# Antibody Fv substitutions against a plasmid maintenance system antidote protein

The target is a plasmid maintenance system antidote protein from Alphaproteobacteria, possibly a single domain of it.

Target sequence: MIWNSSIDDERRNVTGHPGEALADELAARNVSVASLSQATRLTISQLIDIIHGYRPINTDTALRLAGFFGSSARFWLDRQAAYDRTVRRDV

Starting Fv, numbered sequentially along each chain: VH: EVQLVESGGGLVQPGGSLRLSCAASGFTFSYYEIHWVRQAPGKGLEWVASIYAKKGTTSYADSVKGRFTISADTSKNTAYLQMNSLRAEDTAVYYCARAPPFFLFDESTGIGVTFTYWGQGTLVTVSS VL: DIQMTQSPSSLSASVGDRVTITCRASQSSSLGVAWYQQKPGKAPKLLIYSDDRLQSGVPSRFSGSRSGTDFTLTISSLQPEDFATYYCQQGDSDSVTFGQGTKVEIK

Modelled complex:
Amino acid sequence: MIWNSSIDDERRNVTGHPGEALADELAARNVSVASLSQATRLTISQLIDIIHGYRPINTDTALRLAGFFGSSARFWLDRQAAYDRTVRRDV
Amino acid sequence: EVQLVESGGGLVQPGGSLRLSCAASGFTFSYYEIHWVRQAPGKGLEWVASIYAKKGTTSYADSVKGRFTISADTSKNTAYLQMNSLRAEDTAVYYCARAPPFFLFDESTGIGVTFTYWGQGTLVTVSS
Amino acid sequence: DIQMTQSPSSLSASVGDRVTITCRASQSSSLGVAWYQQKPGKAPKLLIYSDDRLQSGVPSRFSGSRSGTDFTLTISSLQPEDFATYYCQQGDSDSVTFGQGTKVEIK
């Protein structure tokens, strides 16, 4: 996960799985996983696995999340890339 | 990184009171549920209470209702467990744990409350 | 509240053995079961969420399943570091229930 402090102070520079950022956005907007699933056509299973850090955010997922949240897909992909670098270094 | 640190445990007589703290860091405190889970010596895990600070929602196990109060100070990223009218059976290590708010995961998702992050625990001993 | 009855309360096994731990809910629920590992003097660690989903960083020898109100944690090939007590857990924000625990001892 990559956080950027320039747009929203609550999303500043915390490195961890991008699923943490997804959970943050859902909590901030009072949106359930079921509602997000319906709106994005991502399965509930995919979204839960992302939130728990099991499933990466790929390009298709990032585009669908960006469409729903009104953000760029790059936000999600950058956070995934940062997480991937962290995990690879630890392995 | 997410961290939870409990403090405030100690020895107290039956009928006494004690306040536990759970200091949180590495996440937006009000967006998550904080739970207290206790473990009596040599026994299993027992859920105690929860708070969702963003909405001020609290819940309690039947065994502690009316005696324990969970609260939070979001400006300090800290949850509290005020324990009154303590009994010998309240003797336990008290853990705080973090879960995503259940609102995100309801029966339609098949996910219940899940505790990904835990503190180290603080020991409360209620004894004469 | 749903009660979770866990069995066995303890077991002994050798490195390499397949180990199975069962948890039974007192009532039907659509909520998934989580499984935790706890080593002496440490906080519990999440292994499995939503019945059968492996938490990030947990070895693939751990797996979970559901059949009705029966839930199973399986360790396909027991390792020395798997000596611990295991707990099942189910619930929502208003009511969380743990099983009684299963202590796994290495022969």

All structures and binding effects described here are computed, and none is measured.

## 1. Heavy Gly26 and Pro101

The mutant has serine in place of heavy Gly26 (CDR-H1) and isoleucine in place of heavy Pro101 (CDR-H3). Predicted binding is weaker. In the parent sequence, Gly26 has no stable contact and Pro101 only grazes target Ala27. The mutant cannot be placed reliably on the target, so contacts offer no explanation, although either substitution could alter loop shape. Neither is kept.

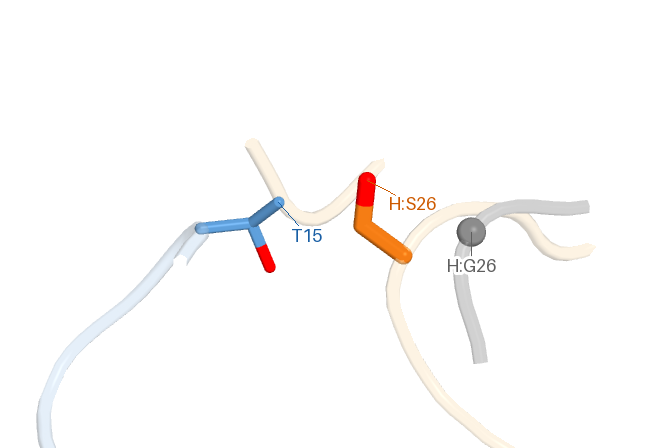
Serine in place of heavy Gly26 near target Thr15, with the old side chain in gray, the new one in orange and target residues in blue. Dashes in these pictures mark polar contacts in a single prediction; the text counts only contacts that most of the models share.

## 2. Heavy Phe27 and light Ser56

With histidine in place of heavy Phe27 (CDR-H1) and alanine in place of light Ser56 (CDR-L2), computed binding is essentially unchanged. Histidine gives up a marginal contact with target Glu20, while alanine rests on target Gly53 as serine does, suggesting that the hydroxyl matters little here. The parent sequence stays.

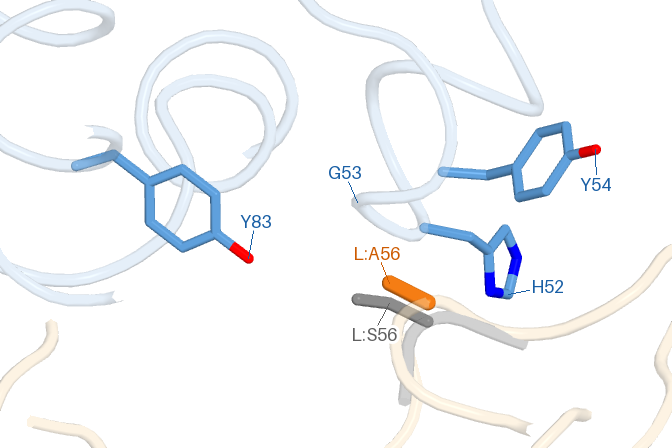
Alanine in place of light Ser56, with target His52, Gly53 and Tyr54.

## 3. Heavy Thr109 and light Tyr49

Phenylalanine in place of heavy Thr109 (CDR-H3), together with histidine in place of light Tyr49 (framework), is predicted to diminish binding. In the parent sequence, Thr109 lies against target Ile44, and Tyr49 covers target Ile48 and His52 while hydrogen bonding to target Asp49. The mutant's pose is uncertain. Phenylalanine may crowd its site, or histidine may fall short of tyrosine's reach. Both are dropped.

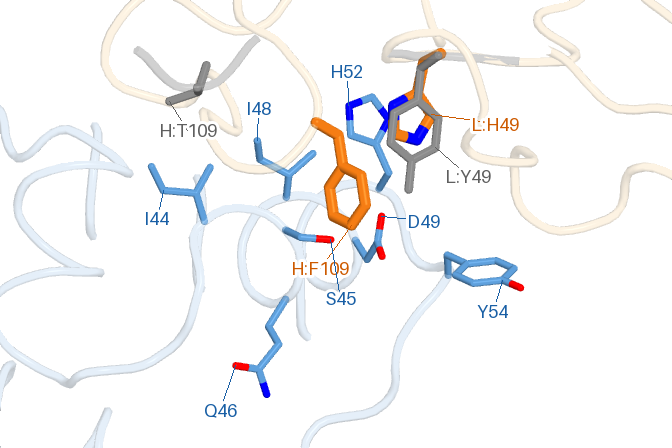
Histidine in place of light Tyr49 and phenylalanine in place of heavy Thr109, overlaid on the parent's pose near target Ile44, Ile48, Asp49 and His52.

## 4. Heavy Tyr31 and Pro100

This mutant carries leucine in place of heavy Tyr31 (CDR-H1) and phenylalanine in place of heavy Pro100 (CDR-H3). Computed binding goes up greatly. Leucine covers the same target residues as tyrosine: Asp24, Ala27 and Ala28. Whereas proline has no lasting contact, phenylalanine reaches target Ala23, Ile51 and His52, a largely nonpolar patch suited to an aromatic ring.

Some hydrogen bonds disappear, including that between light Tyr49 and target Asp49, but the added packing plausibly outweighs them. The two substitutions are not tested separately, and both enter the parent sequence.

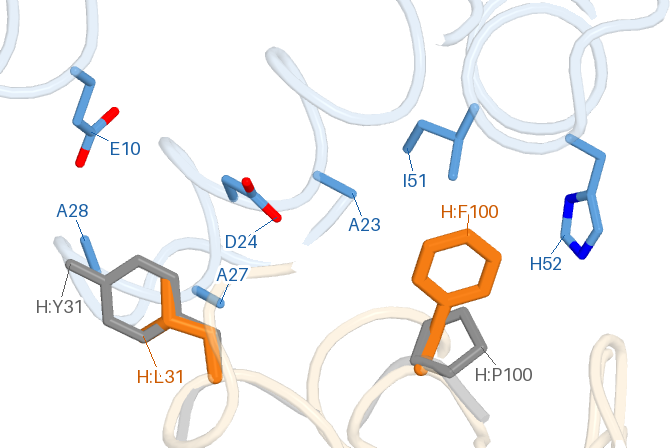
Leucine in place of heavy Tyr31 and phenylalanine in place of heavy Pro100, with target Ala23, Asp24, Ala27, Ala28, Ile51 and His52.

## 5. Heavy Leu31, Pro101 and Thr109

The heavy chain receives glycine in place of Leu31, arginine in place of Pro101 and glycine in place of Thr109. The predicted effect is strongly negative. No dependable pose emerges. The glycines remove side chains that cover target Asp24, Ala27 and Ala28 (from Leu31) and target Val33 and Ile44 (from Thr109). Lost packing and looser loops are plausible causes, though the arginine may contribute. The mutant is discarded.

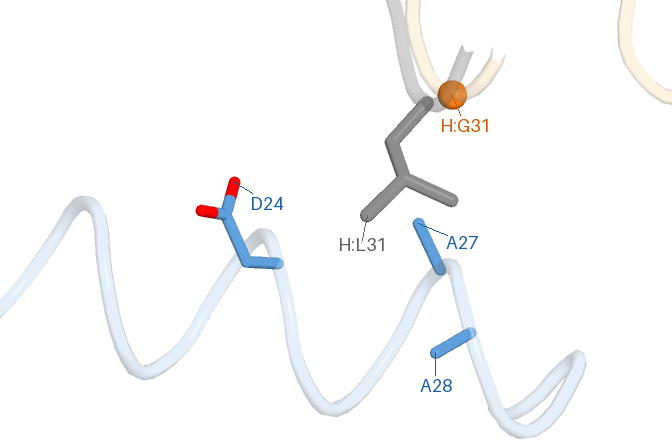
Glycine in place of heavy Leu31, overlaid on the parent's pose beside target Asp24, Ala27 and Ala28.

## 6. Heavy Ile111

Tyrosine in place of heavy Ile111 (CDR-H3) is predicted to boost binding. Isoleucine touches only target Ile48. Tyrosine retains that contact and extends to target His52, both packing against it and hydrogen bonding to it. Nearby, heavy Thr114 meets target His52, and light Tyr49 regains its hydrogen bond to target Asp49. A ring with a polar tip appears well matched to neighboring aliphatic and imidazole side chains. Tyr111 is carried forward.

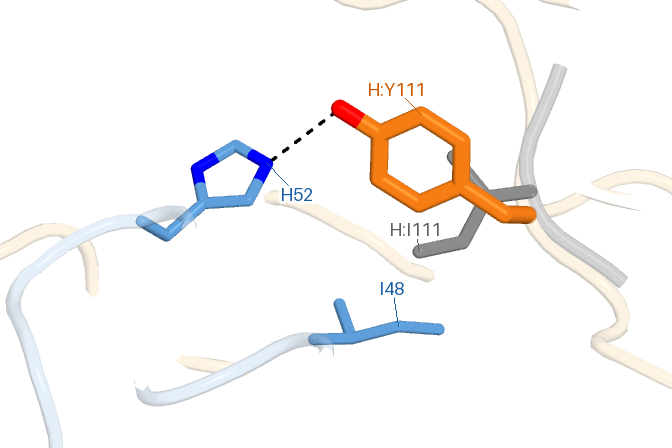
Tyrosine in place of heavy Ile111, with target Ile48 and His52.

## 7. Heavy Pro101

Serine in place of heavy Pro101 leaves predicted binding about the same. The faint contact with target Ala27 disappears, and heavy Phe103 comes away from target Ala27 and Asn30. Neither the proline nor that packing seems essential. The parent sequence is retained.

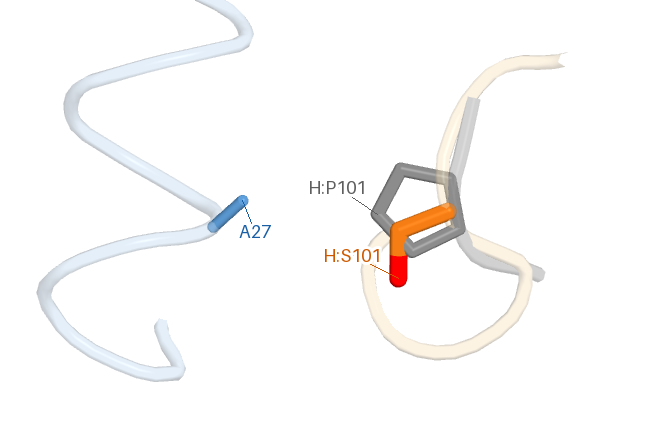
Serine in place of heavy Pro101, with target Ala27.

## 8. Heavy Lys55

With arginine in place of heavy Lys55 (CDR-H2), the predicted effect is neutral. Lysine just brushes target Asn30, whereas arginine hydrogen bonds to it. A bond to an exposed loop residue may do little more than replace one to water. Lys55 stays.

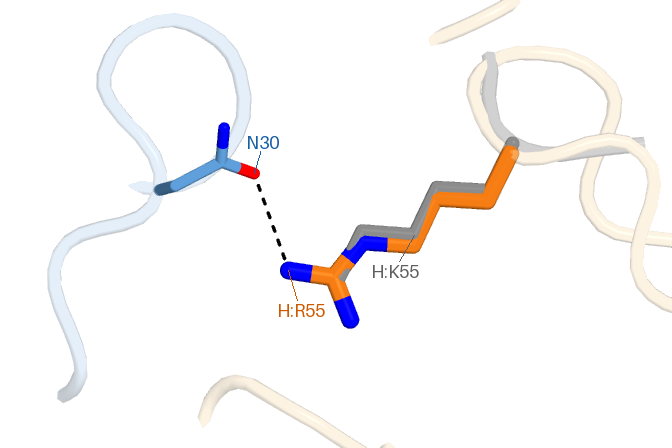
Arginine in place of heavy Lys55, with target Asn30.

## 9. Heavy Tyr111

For phenylalanine in place of heavy Tyr111, computed binding goes down sharply. The ring still lies against target Ile48 and His52, but the hydrogen bond to His52 is gone. Light Gln55 also loses its bond to the backbone of target His52, and light Tyr49 leaves target Ile48. Because only a hydroxyl is removed, that group appears important, perhaps partly by organizing its neighbors. Tyrosine is retained.

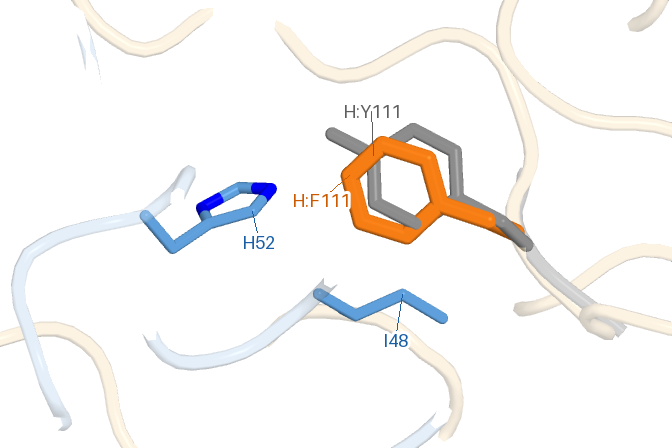
Phenylalanine in place of heavy Tyr111, with target Ile48 and His52.

## 10. Heavy Tyr52 and Leu104, light Ser56

This mutant combines leucine in place of heavy Tyr52 (CDR-H2), histidine in place of heavy Leu104 (CDR-H3) and valine in place of light Ser56. Predicted binding is much weaker. Leu52 loses a slight contact with target Ala27, and Val56 packs against target Gly53 without serine's hydrogen bond to its backbone. His104 preserves the contact with target Leu26 and the main-chain bond to target Val33, while adding packing on target Ala27 and a bond to the backbone of target Val31.

However, heavy Lys54 and Phe103 lose their contacts with target Asn30. A polar ring may suit the surface of target Leu26 poorly, but the cause is not isolated. None is kept.

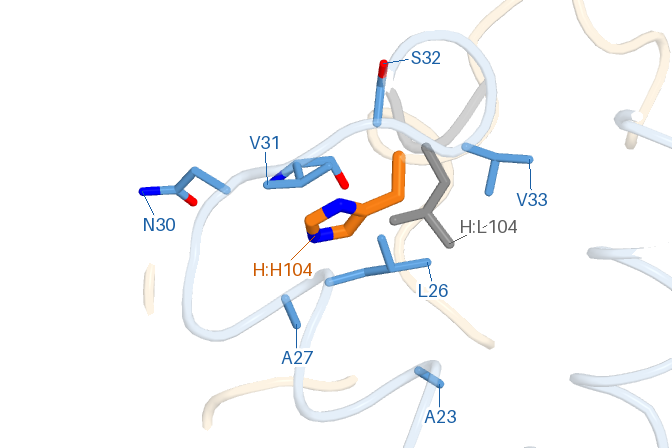
Histidine in place of heavy Leu104, with target Leu26, Ala27, Asn30, Val31 and Val33.

## 11. Heavy Phe100, Phe103 and Phe105

Heavy CDR-H3 takes methionine in place of Phe100, serine in place of Phe103 and tyrosine in place of Phe105. The combination is predicted to diminish binding greatly. Methionine holds target Ala23 but no longer reaches target Ile51 or His52. Serine gives up target Ala27 and Asn30, while tyrosine covers target Val33 and Ile48 as before. Heavy Lys54 again loses its bond to target Asn30. Reduced packing at position 100 is a plausible contributor, and the parent sequence stands.

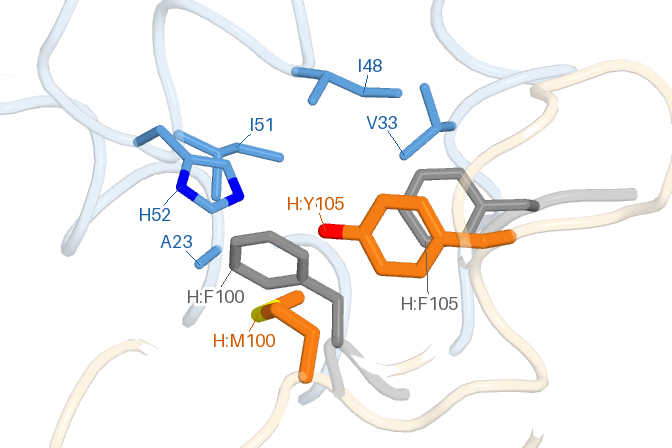
Tyrosine in place of heavy Phe105 and methionine in place of heavy Phe100, with target Ala23, Val33, Ile48, Ile51 and His52.

## 12. Heavy Tyr52

Phenylalanine in place of heavy Tyr52 makes no appreciable difference to computed binding. Only a glancing contact with target Ala27 is lost. Unlike the hydroxyl of heavy Tyr111, this one has no hydrogen bond to the target, which probably explains the tolerance. The substitution is not adopted.

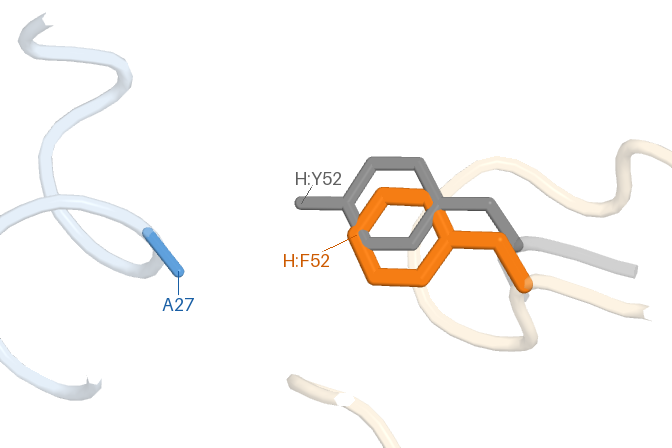
Phenylalanine in place of heavy Tyr52, with target Ala27.

## 13. Heavy Phe100, Phe103 and Tyr111

The heavy chain has tyrosine in place of Phe100, alanine in place of Phe103 and isoleucine in place of Tyr111. The predicted effect is large and negative. Tyr100 keeps phenylalanine's packing and adds a bond to the backbone of target Ile51. Ala103 leaves target Ala27 and Asn30 and only skims target Ser32. Ile111 retains target Ile48 but loses target His52, as do heavy Thr114 and light Gln55. In light of mutants 6 and 9, the disruption around target His52 is a likely contributor. All three are dropped.

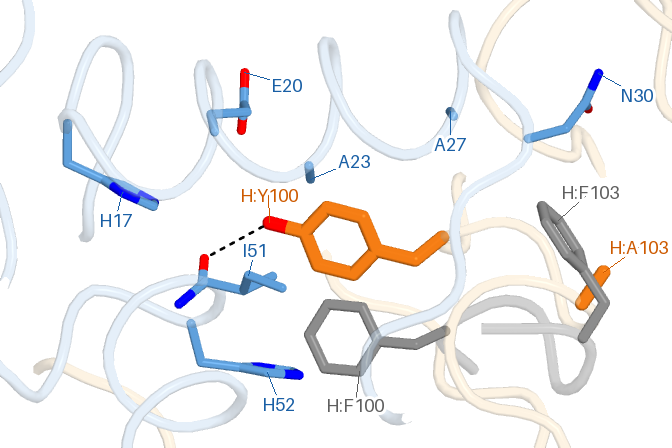
Tyrosine in place of heavy Phe100 and alanine in place of heavy Phe103, with target Ala23, Ala27, Asn30, Ile51 and His52.

## 14. Heavy Leu31 and Arg98

With tyrosine in place of heavy Leu31 and leucine in place of heavy Arg98 (CDR-H3), computed binding goes down steeply. Tyrosine covers the same target residues as Leu31, but Leu98 cannot replace arginine's salt bridge to target Glu20. Heavy Tyr117 gains a hydrogen bond to that glutamate, and heavy Lys54 loses its bond to target Asn30. The missing charge pair is the most evident explanation, though it is not tested alone. The parent sequence stays.

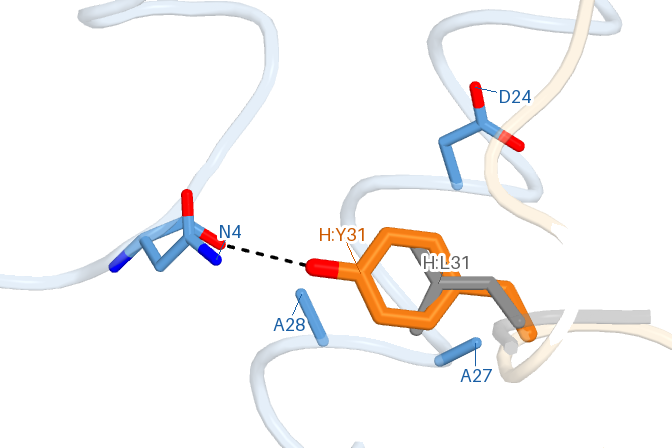
Tyrosine in place of heavy Leu31, with target Asp24, Ala27 and Ala28.

## 15. Heavy Leu31 and Tyr32, light Arg53

The substitutions are tyrosine in place of heavy Leu31, phenylalanine in place of heavy Tyr32 (CDR-H1) and asparagine in place of light Arg53 (CDR-L2). Predicted binding is weaker. Position 31 again keeps its contacts. Phe32 rests on target Ala23 and lacks tyrosine's hydrogen bond to target Asp24, which heavy Thr28 now binds. Asn53 scarcely reaches target Asp49, losing the salt bridge. Both acidic residues thus lose a partner, which may account for the decline. The mutant is set aside.

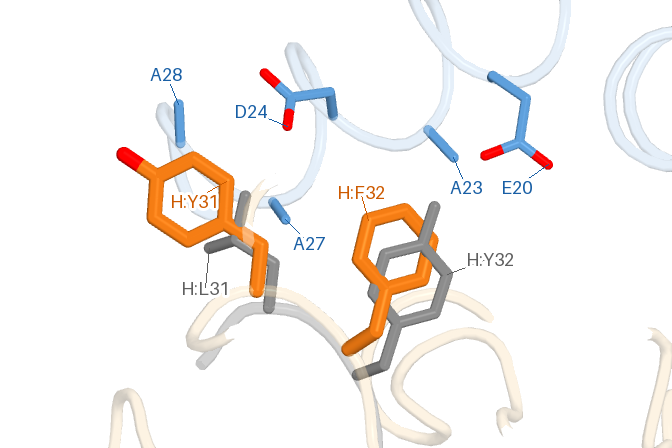
Tyrosine in place of heavy Leu31 and phenylalanine in place of heavy Tyr32, with target Ala23, Asp24, Ala27 and Ala28.

## 16. Heavy Tyr32, Phe103 and Tyr117

The heavy chain carries arginine in place of Tyr32, leucine in place of Phe103 and proline in place of Tyr117 (CDR-H3). The predicted effect is positive. Where tyrosine packs against and hydrogen bonds to target Asp24, arginine forms salt bridges with target Glu20 and Asp24 and also bonds to the Glu20 backbone. These acids lie one helical turn apart, within reach of a single guanidinium group.

Leu103 gives up target Ala27 and Asn30, and Pro117 loses a marginal contact with target Glu20. Elsewhere, heavy Glu1 engages target Thr15 and Gly16, and heavy Thr28 bonds to target Asp24. Charge complementarity plausibly helps, but the gain belongs to the set, and all three join the parent sequence.

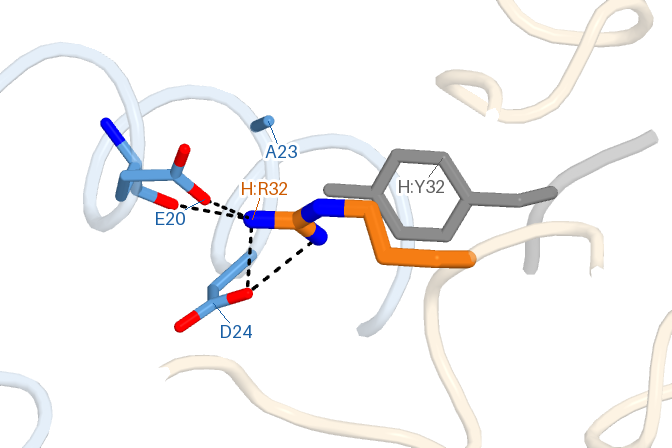
Arginine in place of heavy Tyr32, with target Glu20, Ala23 and Asp24.

## 17. Heavy Tyr111

Aspartate in place of heavy Tyr111 is predicted to diminish binding. It still touches target Ile48 and hydrogen bonds to target His52, but no longer packs against the histidine. Light Gln55 loses its bond to that residue's backbone, and heavy Glu1 leaves target Thr15 and Gly16. Taken with mutant 9, this suggests that the site needs both the ring and the hydrogen bond. Tyr111 stays.

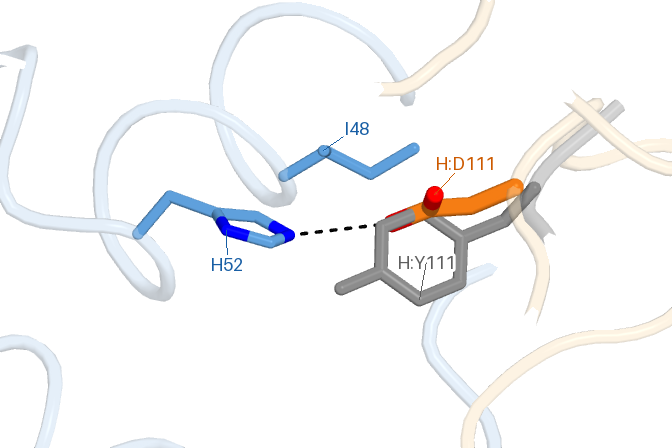
Aspartate in place of heavy Tyr111, with target Ile48 and His52.

## 18. Heavy Arg32 and light Ser56

With aspartate in place of heavy Arg32 and leucine in place of light Ser56, predicted binding is far weaker. The mutant has no trustworthy pose. In the parent sequence, Ser56 only grazes target Gly53 and Tyr54, whereas Arg32 pairs with target Glu20 and Asp24. Repulsion between the new carboxylate and these acids is a likely cause, although the leucine may contribute. Neither is kept.

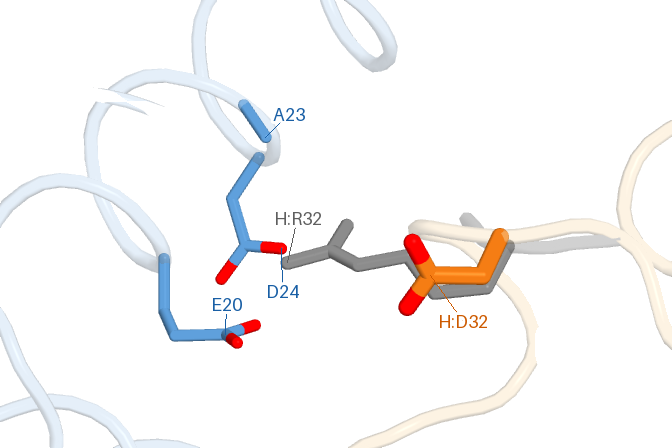
Aspartate in place of heavy Arg32, overlaid on the parent's pose beside target Glu20, Ala23 and Asp24.

## Final design

Mutant 16 is the best overall. It differs from the start by heavy Leu31, Arg32, Phe100, Leu103, Tyr111 and Pro117. Its predicted binding is much stronger than that of the starting Fv, and its interface is modelled with confidence.

Final sequence: VH: EVQLVESGGGLVQPGGSLRLSCAASGFTFSLREIHWVRQAPGKGLEWVASIYAKKGTTSYADSVKGRFTISADTSKNTAYLQMNSLRAEDTAVYYCARAFPFLLFDESTGYGVTFTPWGQGTLVTVSS VL: DIQMTQSPSSLSASVGDRVTITCRASQSSSLGVAWYQQKPGKAPKLLIYSDDRLQSGVPSRFSGSRSGTDFTLTISSLQPEDFATYYCQQGDSDSVTFGQGTKVEIK

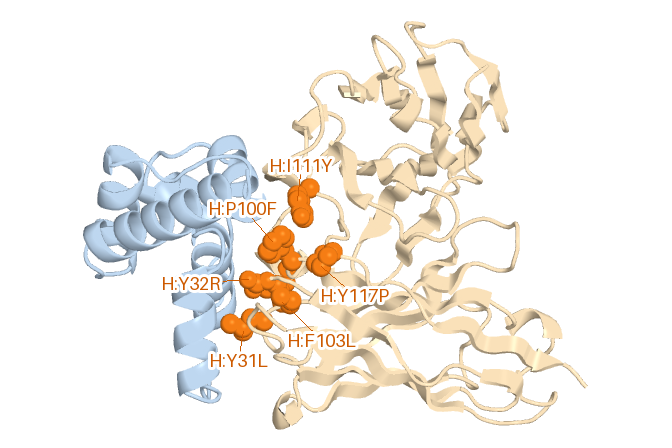
The whole final complex, with the target in pale blue, the binder in pale orange and side chains that differ from the start as orange spheres.

## What the predictions favor

Around target Ile48, Ile51 and His52, the predictions favor aromatic side chains. The clearest case is tyrosine at heavy 111, which supplies both packing and a hydrogen bond to target His52; isoleucine, phenylalanine and aspartate all give weaker predicted binding. Heavy Phe100 spans target Ala23, Ile51 and His52, and light Tyr49 covers target Ile48 and His52.

The target's acids appear to call for positive partners: heavy Arg32 for Glu20 and Asp24, heavy Arg98 for Glu20, and light Arg53 for Asp49. Heavy Leu31, Leu104, Phe105 and Thr109 supply packing across target Leu26, Ala27, Ala28, Val33, Ile44 and Ile48, and heavy Lys54 bonds to target Asn30. The evidence for these positions comes from combined substitutions or modelled contacts and is less direct.

The predictions argue against placing a negative charge opposite target Glu20 and Asp24, removing salt bridges, or trimming packed side chains to glycine. Conservative changes at heavy 52 and 55 and serine at heavy 101 make little computed difference, and an extra hydrogen bond at the edge of the interface is not in itself enough to boost predicted binding.